Biochemist: How does a nanobody grip a surface that mixes lysines and arginines, which favor water or an opposite charge, with tyrosines and prolines that offer nonpolar faces? That is the problem at this site on a bacterial toxin.

The target is: MKQIRFNQDKNKKLKLTRGISFDEIAEIIKKVKTTTIEHPNKERYPKQRILLAKIRNHIYAVPFVEEVEYIFLKTIYPSEKYTKKLLKVK

The starting nanobody is: EVQLVESGGGLVQAGGSLRLSCVASGIIDDDDALAWYRQPPGNERDWVATIYGDDTQYADSVKGRFTVSRDNAKNTLYLQMNSLEPEDTATYYCWDYDNEIWGQGTLVTVSS

This is the structural model for those sequences.
């Protein structure tokens, strides 16, 4: 499994403002196989994909850049689309 | 630090249309996840729409009526609101998931 990297200042801000963090995402990636989807603009961002992670009955989208030795997590936003599609909750 | 400023709110009759703008003081691009939220009077802030790259998502209550878009050259996020209903009355805020900041909000009032 590749090393997981992210901006530490952003991680602190996420935790303070939304109560979620890249640390949480990294732990999920280590424990379970996660779904990834293509970046919506592959032509412009060919190294980027979006990881879908479940946190507390909601699916979060995590755009990331894949490099040879590591992945870099860019941000976290909730996905209402995938929450409905992948979870039995309405 | 990035700042967001919403504009375009006002009073409109039911069935009407408005276009909201959110101008960022910093550079935004397709790799930034941006959203619109709204706070109806006396209620909590509710999610409306999100845009990341060409991917858009909408709350069920606005799907088919609202369109989120962005103009990266102008560092601006838009919300086109059509077929407005009195229930759409709220202060509308833009949100930047990357920078974790809110705008100040713009008031939309839809009269019957």

Structural biologist: Every structure, gain and loss here is a computational estimate, not a measurement. Numbering runs sequentially along each chain, without antibody conventions. Each mutant is built on, and compared with, the best design so far.

Biochemist: Does Tyr52 to Phe with Asp55 to Ser, in CDR2, make the binder stick better?

Structural biologist: No, predicted binding worsens, with no reliable placement. Tyr52 hydrogen-bonds to target His39 and lies against Pro40, Ile50, Pro63 and Tyr77, while Asp55 touches Pro40. Losing the tyrosine hydroxyl may matter, but the serine could share the blame.

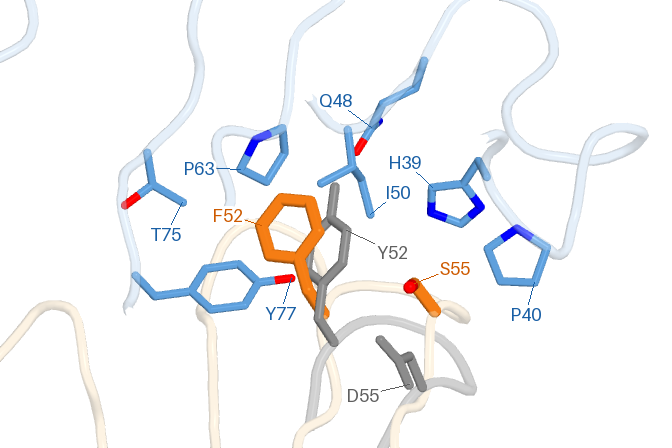
Tyr52 to Phe and Asp55 to Ser near target His39, Pro40 and Tyr77, with old side chains gray, new ones orange and target residues blue. In every panel, a dashed line is a polar contact in that particular model; the text counts only contacts that most of the models share.

Biochemist: How does binding shift with Gly53 to Ser and, in CDR3, Asp98 to Phe?

Structural biologist: It hardly shifts in the prediction, so neither is kept. Ser53 only grazes the target. Position 98 trades a salt bridge to target Lys10 and hydrogen bonds for packing against Lys10, Lys13 and Leu14. The binder moves and its Asp32 picks up Lys10, perhaps compensating.

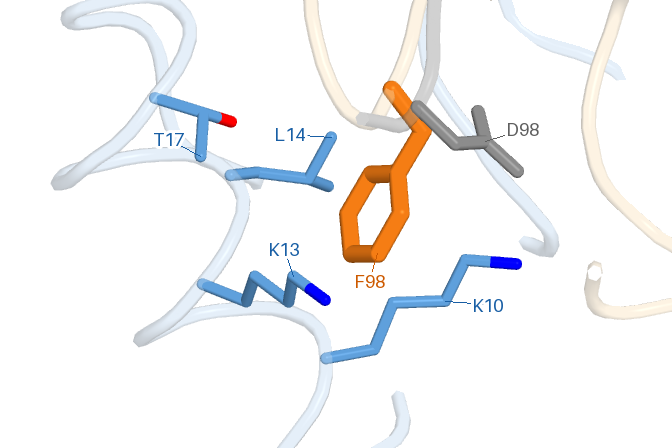
Asp98 to Phe near target Lys10, Lys13 and Leu14, with the old binder overlaid on the new pose.

Biochemist: Is Asp55 to Glu neutral?

Structural biologist: No, it is predicted to be detrimental, and the pose becomes uncertain. The charge is unchanged, so the longer acid may fit poorly beside target Pro40.

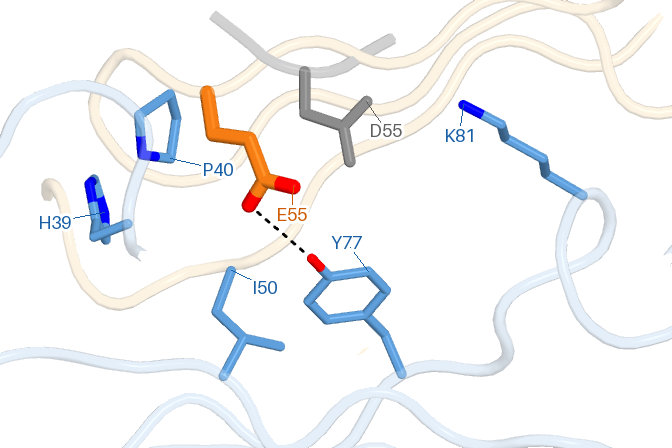
Asp55 to Glu near target His39, Pro40 and Lys81.

Biochemist: Do Tyr52 to Met, Asp54 to Trp and Ile101 to Trp tighten or loosen the complex?

Structural biologist: They loosen the modelled complex, leaving no dependable pose. Methionine lacks Tyr52's ring and hydroxyl, and bulky tryptophans replace residues that only brush target Pro40 and Lys13. Any of these could be responsible.

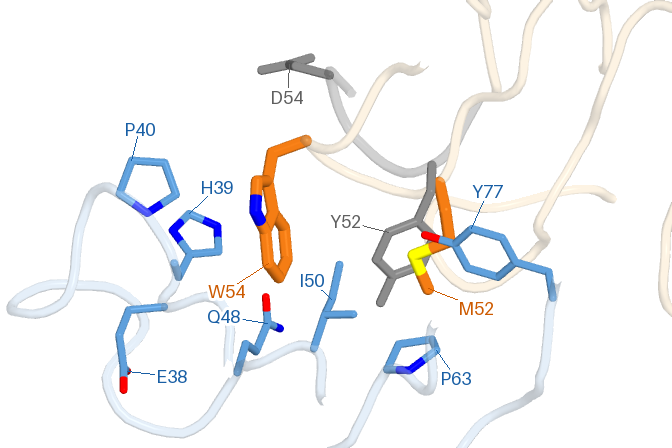
Tyr52 to Met and Asp54 to Trp near target His39, Pro40 and Tyr77.

Biochemist: Does Asp30 to Arg, in CDR1, with Tyr97 to Thr improve binding?

Structural biologist: No, predicted binding is far worse, with no settled placement. Asp30 hydrogen-bonds to target Asn41, and Tyr97 rests against Arg18, Tyr77 and Pro78. Adding positive charge near a basic surface and removing that ring are both plausible costs.

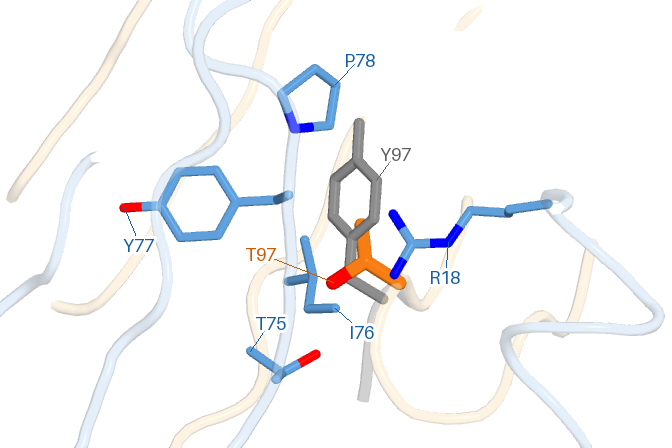
Tyr97 to Thr near target Arg18, Tyr77 and Pro78, overlaid on the earlier pose.

Biochemist: Which way does binding shift with Asp32 to Tyr?

Structural biologist: Upward, in the prediction, making this the best design so far. Neither side chain touches the target steadily, so the effect seems indirect, perhaps through CDR1's shape. Binder Asp31 gains a hydrogen bond to target His39, and binder Glu100 replaces Asp98 as the salt-bridge partner of target Lys10.

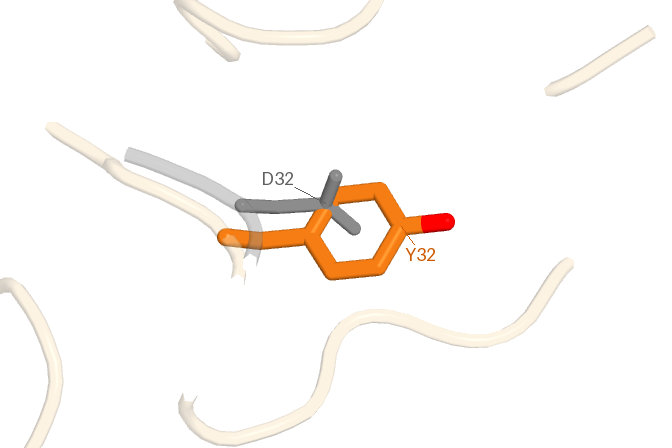
Asp32 to Tyr, with no target residue close enough to draw.

Biochemist: Is Asp30 to Ser a neutral change?

Structural biologist: No, it is computed to be detrimental. The hydrogen bond to target Asn41 disappears and serine only skims Tyr45. The binder shifts, and its Asp31 loses contacts too. Serine may lack the reach or charge to anchor this loop.

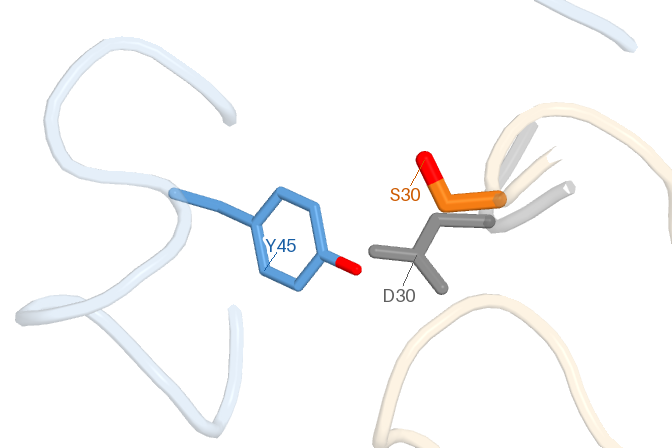
Asp30 to Ser near target Tyr45, with the old binder overlaid on the new pose.

Biochemist: Do Asp30 to Glu and Gln57 to Glu tighten or loosen things?

Structural biologist: They tighten the modelled complex, and both carry forward. Glu30 keeps target Asn41 and reaches Arg44 for a salt bridge. Glu57 preserves glutamine's hydrogen bonds to target Ser79 and the backbone of Glu80 and Lys81, while placing negative charge near that lysine. Either could contribute.

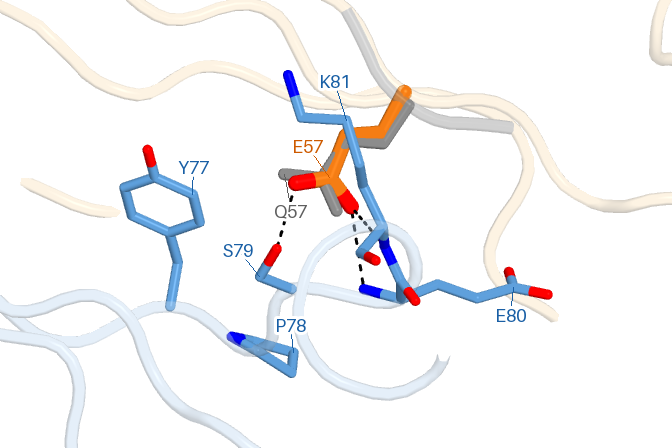
Gln57 to Glu near target Ser79, Glu80 and Lys81.

Biochemist: Does Asp55 to Val with Asn99 to Leu strengthen binding?

Structural biologist: No, predicted binding weakens. Asp55 now forms a salt bridge with target Lys81, which valine exchanges for packing on Pro40. Leu99 adds a backbone hydrogen bond to target Lys13, but the binder's Glu30 and Asp31 lose hydrogen bonds.

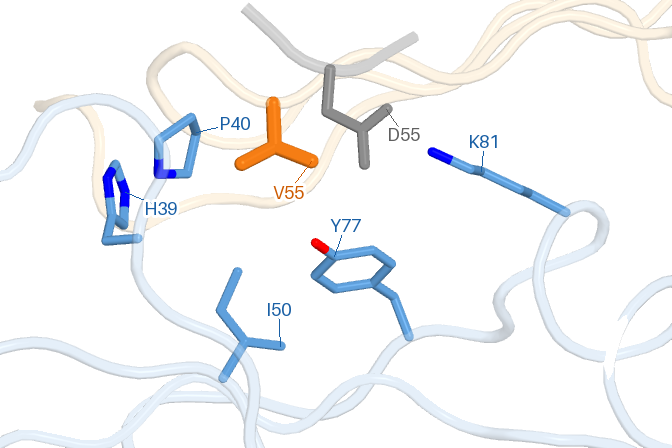
Asp55 to Val near target Pro40 and Lys81.

Biochemist: How does binding respond to Glu57 to His with Tyr97 to Phe?

Structural biologist: The prediction falls sharply, and no convincing pose remains. Histidine may disrupt Glu57's hydrogen bonds around target Ser79. Phenylalanine keeps the ring that meets target Arg18, Tyr77 and Pro78 but drops the hydroxyl. Their effects cannot be separated.

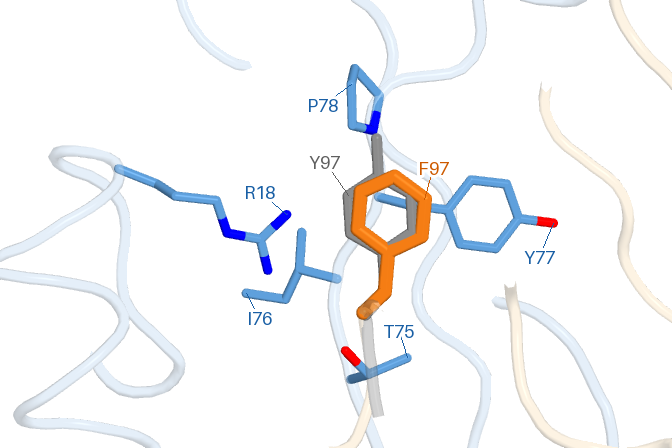
Tyr97 to Phe near target Arg18, Tyr77 and Pro78, overlaid on the earlier pose.

Biochemist: Is Gly53 to Ile with Glu57 to His neutral?

Structural biologist: No, it is predicted to be severely detrimental, again without a trustworthy pose. Histidine recurs, which casts suspicion on it, although a branched isoleucine could also crowd the turn beside target Pro40.

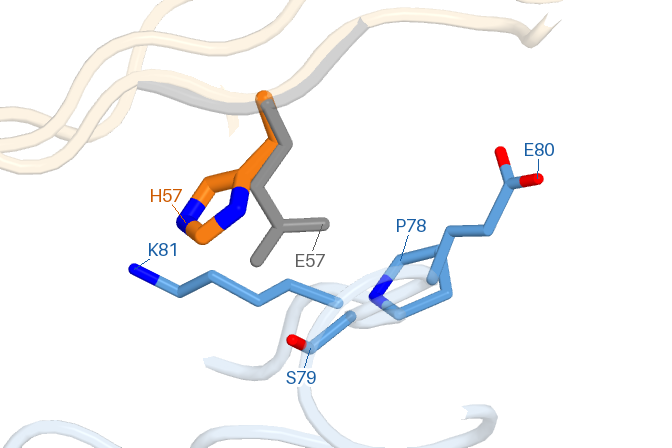
Glu57 to His near target Ser79, Glu80 and Lys81, overlaid on the earlier pose.

Biochemist: Does Asp55 to Val alone tighten or loosen the complex?

Structural biologist: It loosens the modelled complex. Valine nestles against target His39, Pro40 and Ile50 but forfeits the Lys81 salt bridge. The binder shifts and CDR1 loses hydrogen bonds, so the packing apparently cannot repay those losses in this design.

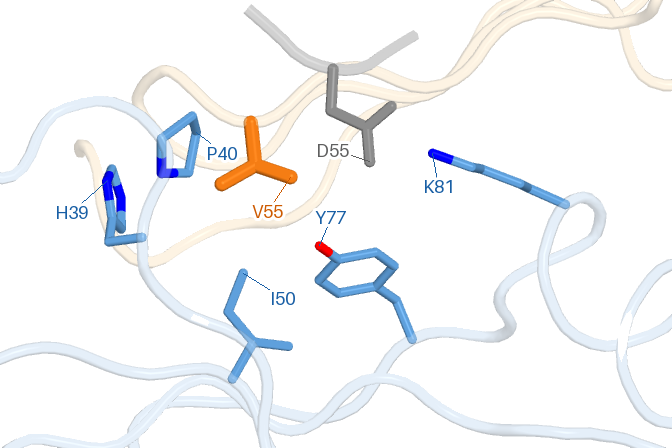
Asp55 to Val near target His39, Pro40, Ile50 and Lys81.

Biochemist: Do Gly53 to Gln and Glu100 to Gly help the binder stick?

Structural biologist: Yes, predicted binding improves, and both are kept. Where glycine hardly made contact, Gln53 hydrogen-bonds to target His39 and Gln48 and leans on Tyr45. Gly100 surrenders a salt bridge to target Arg18 and packing on Lys13 and Leu14. The pose moves, so glycine might either ease that adjustment or be a cost that glutamine outweighs.

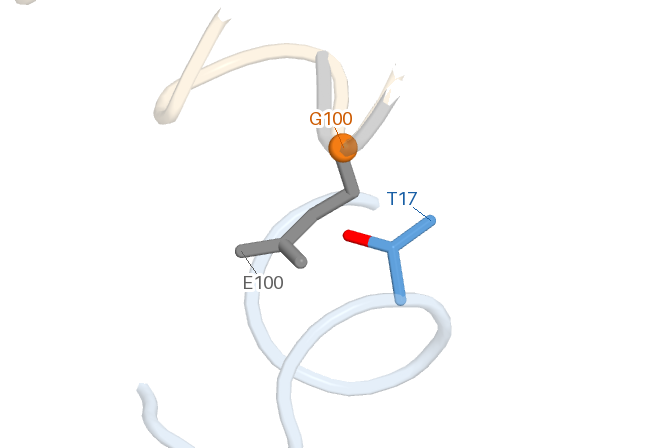
Glu100 to Gly near target Thr17, with the old binder overlaid on the new pose.

Biochemist: How does binding shift with Asp29 to Ser, Asp54 to Glu and Asp55 to Val?

Structural biologist: Upward, by prediction, and all three join the best design so far. Position 29 makes no lasting contact either way. Glu54 retains the hydrogen bond to target Asn41 and adds a salt bridge to Arg44. Asp55 now simply touches target Pro40, as valine does, so this time there may be no salt bridge to sacrifice. Individual credit remains uncertain.

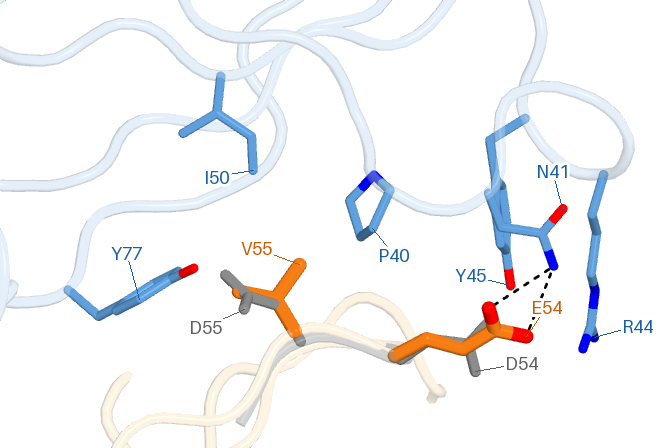
Asp54 to Glu and Asp55 to Val near target Pro40, Asn41 and Arg44.

Biochemist: Are Glu30 to Gly, Ala33 to Gly and Gln53 to Trp neutral together?

Structural biologist: No, the computed loss is large, and placement is unreliable. The glycines remove side chains that meet target Arg44, Tyr45 and Tyr77, and may leave CDR1 floppy. Tryptophan may be too big for glutamine's place by target His39.

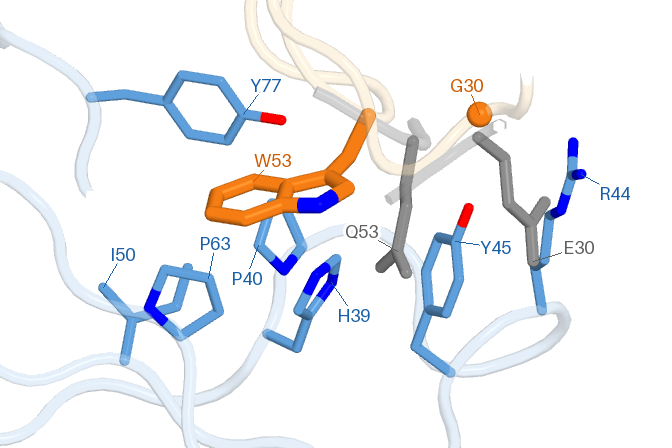
Gln53 to Trp and Glu30 to Gly near target His39, Arg44 and Tyr45.

Biochemist: Do Tyr52 to Asp and Asp98 to Gln tighten or loosen the complex?

Structural biologist: They greatly loosen the modelled complex, leaving no credible pose. Tyr52 now hydrogen-bonds to target Gln48 and covers Pro63, Thr75 and Tyr77, a patch probably ill-suited to a small acid. Glutamine also removes the charge that pairs with target Lys10.

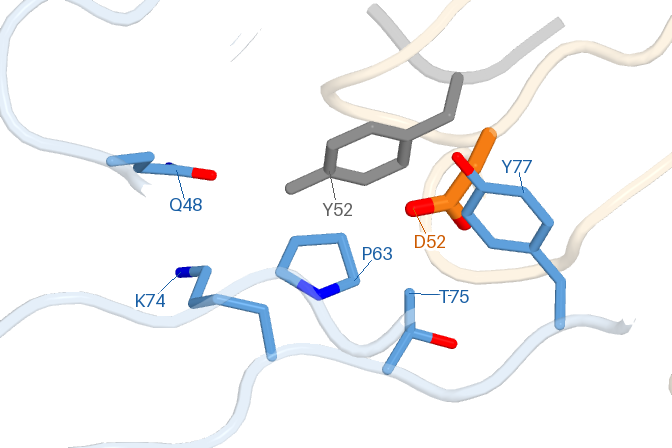
Tyr52 to Asp near target Gln48, Pro63 and Tyr77.

Biochemist: Does Val55 to Ala with Asp98 to Gln improve binding?

Structural biologist: No, predicted binding worsens. Alanine still touches target Pro40. Gln98 lies against target Lys10 and Leu14 but loses the salt bridge and the Thr75 hydrogen bond. A pose survives, suggesting that replacing Tyr52 drove much of the previous mutant's larger loss.

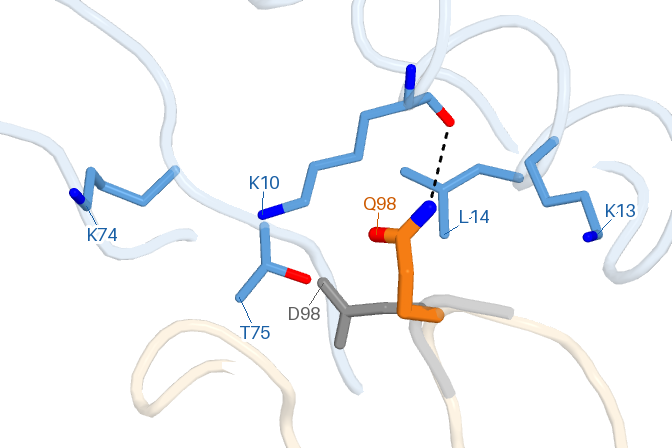
Asp98 to Gln near target Lys10, Leu14 and Thr75.

Biochemist: Which design comes out best?

Structural biologist: The one carrying Ser29, Glu30, Tyr32, Gln53, Glu54, Val55, Glu57 and Gly100. Its modelled interface is confident, and it is predicted to bind far better than the starting nanobody.

Its sequence is: EVQLVESGGGLVQAGGSLRLSCVASGIISEDYALAWYRQPPGNERDWVATIYQEVTEYADSVKGRFTVSRDNAKNTLYLQMNSLEPEDTATYYCWDYDNGIWGQGTLVTVSS

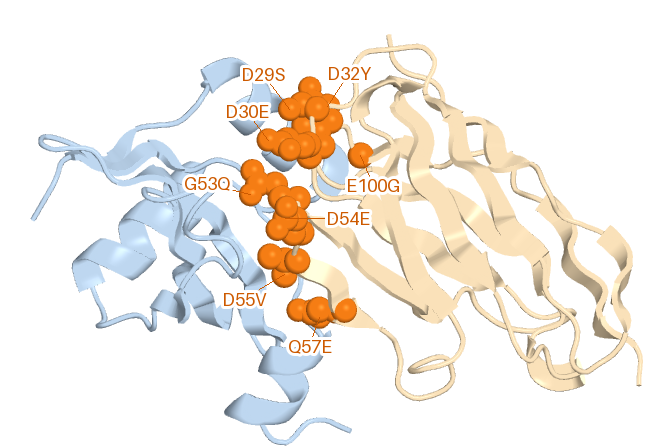
The final complex, with the target pale blue, the binder pale orange and side chains that differ from the start as orange spheres.

Biochemist: What does this target want from a binder?

Structural biologist: The predictions favor an aromatic center ringed by well-placed acids. Binder Tyr52 and Tyr97 flank target Tyr77, with Trp95 against target Arg18. Around them, binder Glu30 and Glu54 reach target Arg44, while Asp31, Asp60 and Asp98 pair with target Lys74, Lys84 and Lys10, respectively. Binder Glu57 holds the backbone just beyond target Ser79, and Gln53 hydrogen-bonds to target His39. Away from direct contact, binder position 32 favors tyrosine over aspartate.

The predictions argue against replacing Tyr52 or Tyr97, histidine at 57, and isoleucine or tryptophan at 53, though those changes always come with others. Single mutations warn against serine at 30 and glutamate at 55. Valine at 55 seems acceptable only when it displaces no salt bridge.